# Ranking nanobody variants against a Rothia helix-turn-helix protein

The target is a DNA-binding helix-turn-helix protein from Rothia, or possibly one domain of it: MENGSAHKDWEHEFGASVAIFSALAHPLRLAIAHHLVERPHSVSELHSCLGISQPLASHHLRILREAHVIEGQQQGRATIYSLKDHHISHIVTDVHAHTKEQS

The starting binder is a 123-residue nanobody: EVQLVESGGGLVQPGGSLRLSCAASGFTLSMWYMSWVRQAPGKGLEWIGVIYGSGSTYYNPSLKSLVTISRDNSKNTLYLQMNSLRAEDTATYYCARGLGYSSSGGGYRFDIWGQGTTVTVSS

In silico complex, binder last:
């Protein structure tokens, strides 16, 4: 008998997933993730292509990183950000494709 | 100059195995999404799979039991292991620096390609 009452610990089961969706529940963070589907980027590239300040881009990148949506790797003095894996890539691309099909 | 150079192709008998290599220069492989793609004679491109910077891999479902993508970061080299080869696997095989899915049509975008290495599966 695992966990008794039929797995009534949904918070434990889905907590990390909810954190990912919470991190993606913002237009700028979705735009960042969408660019990272195409290729890895530095914060310098992202703030320029999104037309936002670098501190604002850095703020949103931190939220995405803490939720394990993206990872950063050092290249010289810059951090290069990329999507964690294909699961994240599919979530980001599929939700966008779904909304485009509804228009 | 950014380059990708594939090697390891050749003639192999049905049921055989082959490991292809892709040497990258001018950039660090592990900082990019990297894919293998193939093109059979007279056919379109077929995506084989991708490796993420994390090392996580994702494969074309129709090929995933036959192929394995790996990377040696110390040699800046990408590999494609292919097993149980059949005549239909005859193709030119390319490594490509992938851009991932396009929001406008699906599929993968690649900004840098190698010249390819040819695999012929024939008895």
């Amino acid at each position: 008998m695992e966990n008794g009452s039929a797995h009534k610990d949904w918070e434990h089961e889905f907590g990390a997933s909810v954190a990912i969706f919470s991190a993606l529940a913002h237009p700028l963070r979705l735009a960042i993730a969408h660019h990272l589907v195409e290729r890895p980027h530095s914060v310098s590239e992202l703030h320029s292509c999104l037309g936002i300040s670098q501190p604002l881009a850095s703020h949103h990148l931190r939220i995405l990183r803490e939720a394990h949506v993206i990872e950063g790797q050092q290249q010289g003095r810059a951090t290069i950000y990329s999507l964690k894996d294909h699961h994240i890539s599919h979530i980001v691309t599929d939700v966008h494709a779904h909304t485009k099909e509804q228009s | 100059e950014v380059q990708l150079v594939e090697s390891g192709g050749g003639l192999v008998q049905p049921g055989g195995s082959l490991r292809l290599s892709c040497a990258a220069s001018g950039f660090t492989l592990s900082m990019w999404y990297m894919s293998w793609v193939r093109q059979a004679p007279g056919k379109g491109l077929e995506w084989i799979g991708v490796i993420y910077g994390s090392g996580s891999t994702y494969y074309n479902p129709s090929l995933k039991s036959l192929v394995t993508i790996s990377r040696d970061n110390s040699k800046n080299t990408l590999y494609l292991q292919m097993n149980s080869l059949r005549a239909e696997d005859t193709a030119t095989y390319y490594c490509a620096r992938g851009l991932g899915y396009s929001s406008s049509g699906g599929g993968y975008r690649f900004d840098i390609w190698g010249q390819g290495t040819t695999v012929t599966v024939s008895s």

The site combines a strand surface (target Glu71, Gln73, Gln75, Ile80, Ser82 and Leu83), a helix end and loop (Leu36 to Pro40), and a loop at Lys84 and Asp85 that leads into a histidine-rich helix. The nanobody meets it with its binding loops, CDR1, CDR2 and CDR3. Numbering runs sequentially along each chain rather than following an antibody scheme.

All structures and binding effects here are computed, and none has been tested experimentally. Each design is made from, and compared with, the current lead, initially the starting binder.

## 1. Ser30Asn + Tyr52Arg

With Ser30Asn + Tyr52Arg, predicted affinity falls sharply. In the lead, the backbone of binder Ser30 hydrogen-bonds to target Gln73, and binder Tyr52 rests against target Asp85 and His86. The variant has no reliable pose. Trading a flat ring for a flexible, charged chain may spoil that packing, although either swap could be responsible.

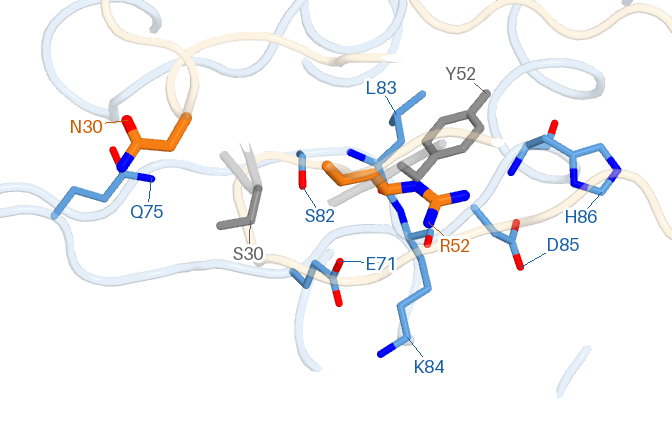
Tyr52Arg and Ser30Asn, with old side chains in gray, new ones in orange, and target residues including Gln75, Asp85 and His86 in blue. Here and below, any dashes link polar atoms that lie close in one sampled model; the text counts only contacts that most of the models share.

## 2. Met31Ser + Ser103Val

For the binder carrying Met31Ser + Ser103Val, modeled association is favored over the current lead. In CDR3, Ser103 has no lasting contact, whereas valine lies against target His90 and Thr93. In CDR1, shortening Met31 keeps contact with target Ile80 but gives up Gln73 and Gln75, and binder Ser30 loses its hydrogen bond. The new helix packing plausibly outweighs these losses. Both swaps carry forward.

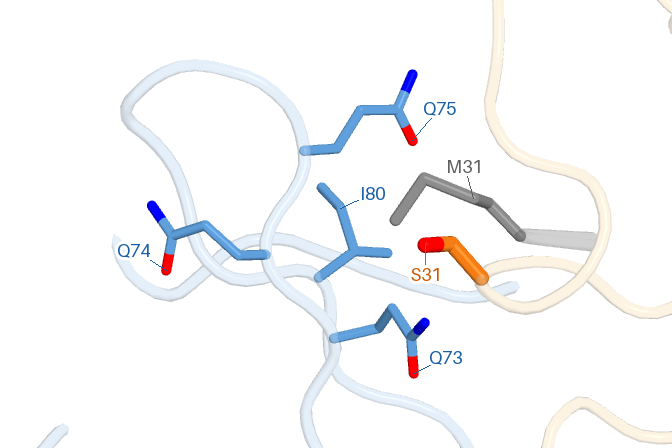
Met31Ser beside target Gln73, Gln75 and Ile80.

## 3. Ser31Met + Ser54Gly

As a result of Ser31Met + Ser54Gly, computed affinity increases greatly. The restored methionine reaches target Gln75 as well as Ile80, and its backbone hydrogen-bonds to target Arg39. In CDR2, Ser54's hydrogen bonds to target Glu71 and the Lys84 backbone give way to a glycine that only grazes the strands.

The pose shifts, bringing binder Tyr33 against target Glu38 and binder Tyr52 against target Leu83. Glycine may allow this reseating while methionine covers more strand surface, but their contributions cannot be separated. This design becomes the lead.

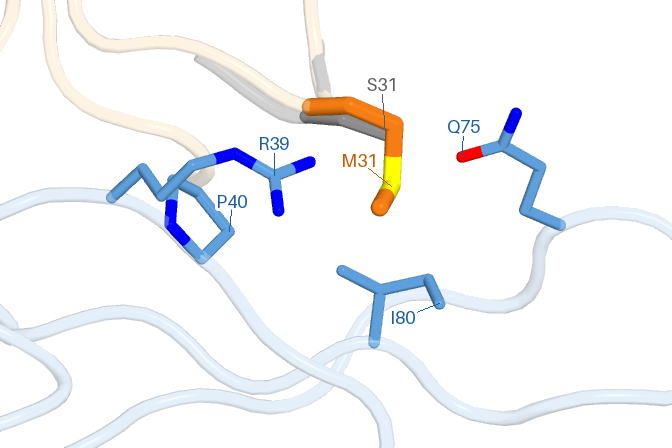
Ser31Met near target Arg39, Pro40, Gln75 and Ile80, with the old binder laid onto the new pose.

## 4. Ser56Tyr + Leu99Tyr

The binder is changed by Ser56Tyr + Leu99Tyr, and predicted binding is severely impaired. Binder Ser56 hydrogen-bonds to the target's Lys84 backbone; tyrosine bonds to target His86 instead, while staying against Asp85. Binder position 99 goes from brushing target Glu38 to brushing Val37 and Ser89, and neighboring binder Gly100 loses its backbone bond to target Glu38. The added bulk may cost more in backbone bonding than it returns in packing.

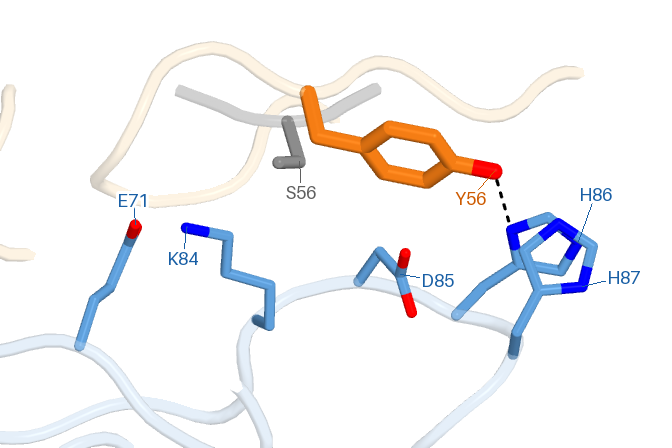
Ser56Tyr beside target Lys84, Asp85 and His86.

## 5. Gly53Tyr + Leu99Tyr

In the Gly53Tyr + Leu99Tyr variant, the binder's hold is predicted to be far weaker. In the lead, binder Gly53 sits just against target Gln73 and Ser82, where a large ring may not fit. No dependable pose emerges, and the recurring Leu99Tyr is also a suspect.

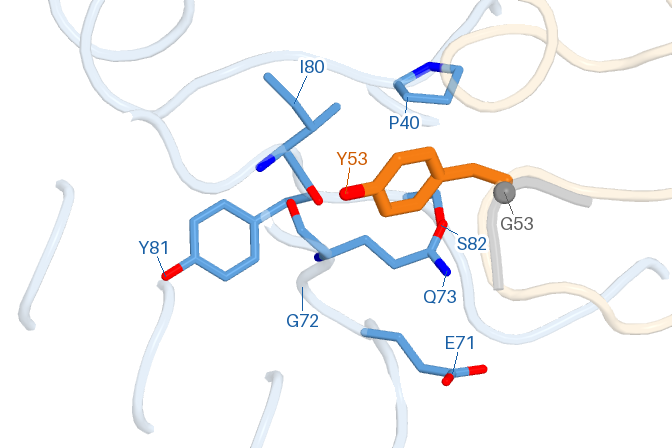
Gly53Tyr near target Pro40, Gln73 and Ser82, with the variant laid onto the earlier design's pose.

## 6. Thr28Ala + Tyr52Trp

With Thr28Ala + Tyr52Trp, modeled affinity drops steeply. Binder position 28 loses only a glancing contact with target Gln75. Binder Tyr52 lies along target Leu83, Asp85 and His86 and hydrogen-bonds to Ser89; tryptophan occupies the same patch but bonds to the Leu83 backbone instead.

Nearby, binder Ser56 lets go of target Lys84 and Asp85, and binder Tyr58 leaves target His87. The larger ring may therefore unsettle CDR2, despite some new CDR3 contacts.

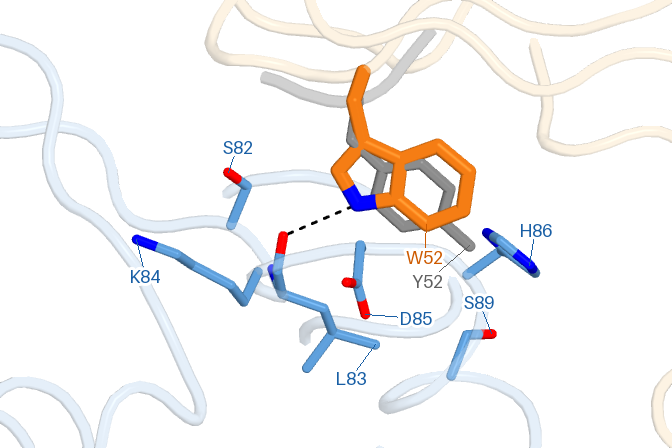
Tyr52Trp among target Leu83, Asp85, His86 and Ser89.

## 7. Tyr52Trp + Leu99Val

For the binder carrying Tyr52Trp + Leu99Val, computed association is strongly disfavored relative to the current lead. The variant cannot be placed with confidence. In the lead, binder Leu99 merely skims target Glu38 while binder Tyr52 is closely engaged, making tryptophan the likelier cause.

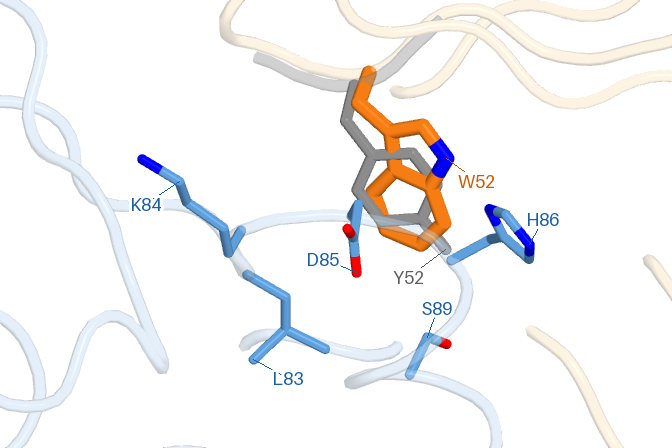
Tyr52Trp with target Leu83 through His86 and Ser89.

## 8. Leu99Val + Val103Ser

As a result of Leu99Val + Val103Ser, predicted affinity increases. Binder Val103 leans on target Thr93 and Ala97. Serine instead nestles against target His90 and Asp94, hydrogen-bonding to Asp94's side chain and backbone and, through its own backbone, to Thr93. Binder position 99 still only skims target Glu38, and binder Gly100 loses its bond to that residue.

A small hydroxyl group suits an aspartate partner, which may explain the gain, though Leu99Val could contribute. The same serine lacks steady contacts in the starting binder, suggesting that its value depends on the pose. Both swaps enter the lead.

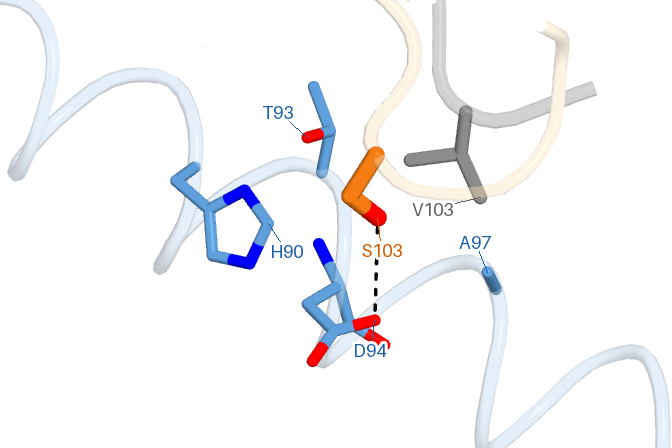
Val103Ser beside target His90, Thr93, Asp94 and Ala97.

## 9. Val99Ser + Tyr101His

The swaps Val99Ser + Tyr101His are expected to impair binding. Binder Tyr101 spans target His86, Ser89 and His90. The smaller histidine keeps the hydrogen bond to His90 and adds one to Ser89, but no longer covers His86. Meanwhile, binder Tyr52 loses its bond to target Ser89, and binder position 99 loses touch with target Glu38. The new bond may simply replace an existing one while packing shrinks.

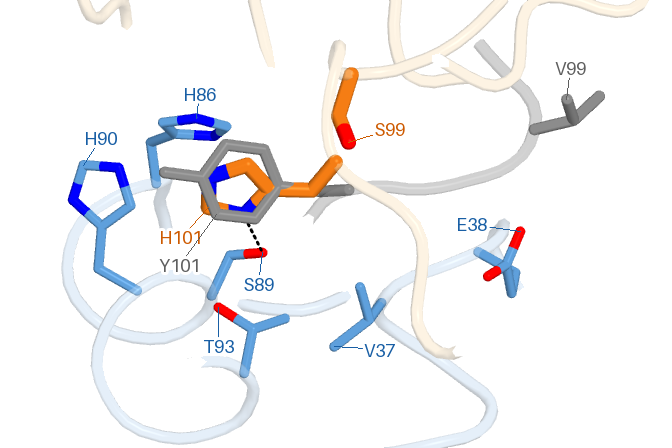
Tyr101His and Val99Ser near target Glu38, His86, Ser89 and His90.

## 10. Tyr33Asp + Ser104Tyr

In the Tyr33Asp + Ser104Tyr variant, the modeled hold on the target is much weaker. Binder Tyr33 hydrogen-bonds to the backbones of target Leu36 and Leu83 and lies against Val37 through Pro40 and Ser82. A short, charged aspartate probably cannot bridge these segments. Binder Ser104 only grazes target Ala97, but without a trustworthy pose, harm from enlarging it cannot be excluded.

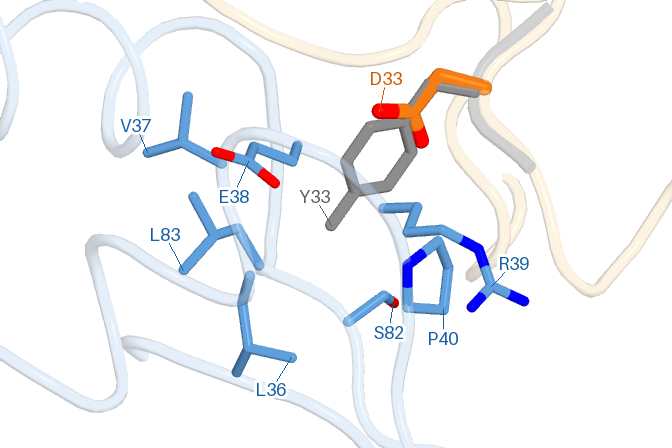
Tyr33Asp near target Leu36 through Pro40, Ser82 and Leu83, with the variant laid onto the earlier design's pose.

## 11. Met31Trp + Tyr52Glu

With Met31Trp + Tyr52Glu, expected affinity falls sharply, and no convincing pose is found. Glutamate would replace binder Tyr52's ring with a negative charge near target Asp85, inviting repulsion. Rigid tryptophan may also fit target Gln75 and Ile80 less readily than the binder's flexible Met31.

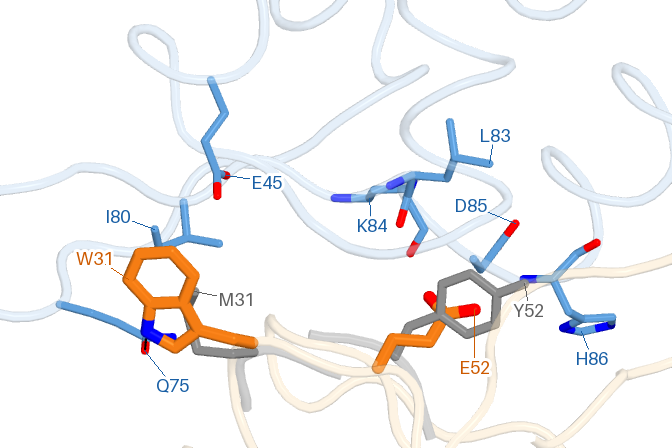
Tyr52Glu and Met31Trp with target Gln75, Ile80, Asp85 and His86.

## 12. Tyr52Phe + Tyr101Trp

For the binder carrying Tyr52Phe + Tyr101Trp, predicted association is heavily disfavored. Phenylalanine lacks the hydroxyl available for bonding to target Ser89, while tryptophan enlarges the ring that meets target His86 and His90. The pose is uncertain and neither swap is isolated, but keeping both positions aromatic is apparently not enough.

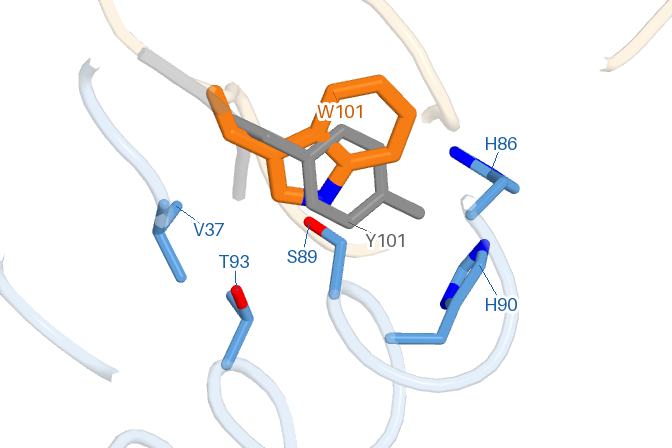
Tyr101Trp near target His86, Ser89 and His90.

## 13. Tyr52Trp + Ser103Gly

As a result of Tyr52Trp + Ser103Gly, computed affinity decreases greatly. Glycine removes the binder hydroxyl next to target Asp94, and tryptophan again replaces the tyrosine bonded to target Ser89. Both could matter, though there is no settled pose to inspect.

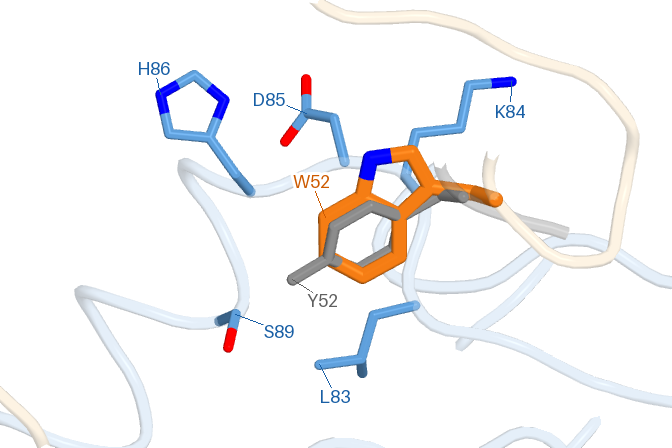
Tyr52Trp beside target Leu83, Asp85, His86 and Ser89.

## 14. Ser30Asp + Tyr101Val

The binder is changed by Ser30Asp + Tyr101Val, and modeled binding suffers. Binder position 30 exchanges a faint contact with target Pro40 for a hydrogen bond to Gln75. Binder Val101 touches target Ser89, His90 and Thr93, but lacks tyrosine's His86 packing and His90 hydrogen bond. Binder Ser103 also loses packing on the helix and its bond to the target's Asp94 side chain. These losses seem to outweigh the CDR1 gain.

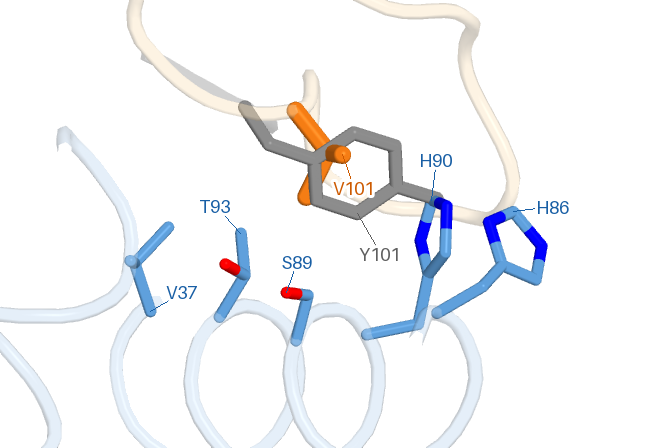
Tyr101Val beside target His86, Ser89, His90 and Thr93.

## 15. Gly53Ser + Ser104Ala

In the Gly53Ser + Ser104Ala variant, the predicted hold is essentially unchanged. Binder position 53 still brushes target Gln73 and Ser82, now also Pro40 and Glu71, and binder position 104 still grazes target Ala97. Binder Tyr33 loses its packing against target Glu38. Small residues appear tolerated at these lightly engaged positions, but neither swap is kept.

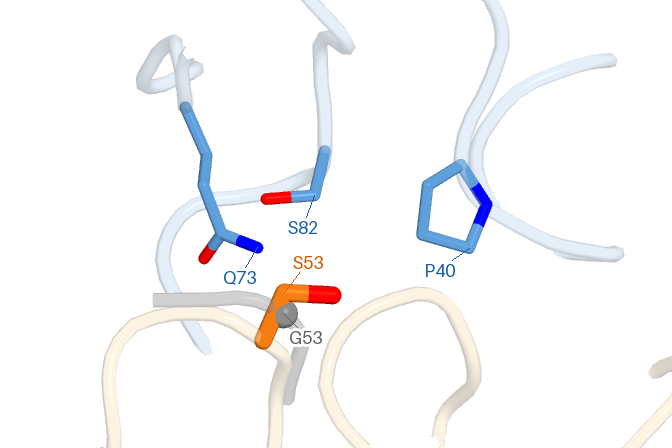
Gly53Ser near target Pro40, Gln73 and Ser82.

## 16. Tyr52Trp + Tyr58Asn

With Tyr52Trp + Tyr58Asn, computed affinity falls far below the lead's. Both binder tyrosines rest against target His86 in the lead, with Tyr58 also reaching target His87. Replacing them together may dismantle this aromatic surface, although the variant yields no reliable structure to confirm it.

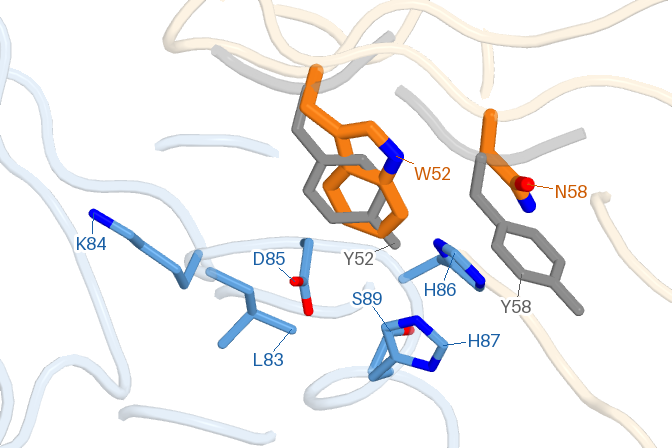
Tyr52Trp and Tyr58Asn near target Asp85, His86, His87 and Ser89.

## What this target wants from a binder

The best-ranked binder overall is design 8: EVQLVESGGGLVQPGGSLRLSCAASGFTLSMWYMSWVRQAPGKGLEWIGVIYGGGSTYYNPSLKSLVTISRDNSKNTLYLQMNSLRAEDTATYYCARGVGYSSSGGGYRFDIWGQGTTVTVSS

It differs from the start by Ser54Gly + Leu99Val, since positions 31 and 103 return to their original residues. Its interface is modeled with confidence, and its predicted binding is far better than the start's.

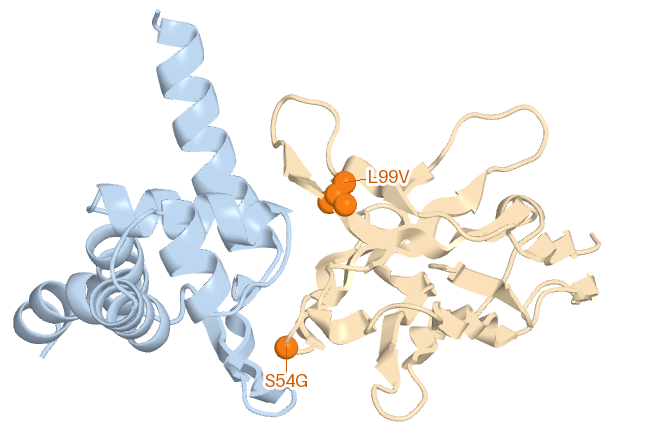
The final complex, with the target in pale blue, the binder in pale orange, and the changed positions, Ser54Gly and Leu99Val, as orange spheres.

The predictions favor an interface built on binder tyrosines that combine ring packing with hydrogen bonding. Tyr33 bridges the target's Leu36 and Leu83 backbones, Tyr52 reaches target Ser89, and Tyr101 engages target His90. Binder Tyr58 and Tyr108 add further contact around target His86.

Around this core, they favor flexible Met31 against target Gln75 and Ile80, Gly54 with its backbone bonded to target Glu71, and small, polar Ser103 beside target Asp94. Binder Trp32 stays against target Arg39, and compact Val99 makes only light contact.

They disfavor every design that replaces binder Tyr33, Tyr52 or Tyr101, even with another aromatic at 52 or 101, and every design that puts tyrosine at binder position 53, 56, 99 or 104. Because the swaps come in pairs, these preferences are inferences, but they point toward preserving the existing tyrosines and avoiding extra bulk beside them.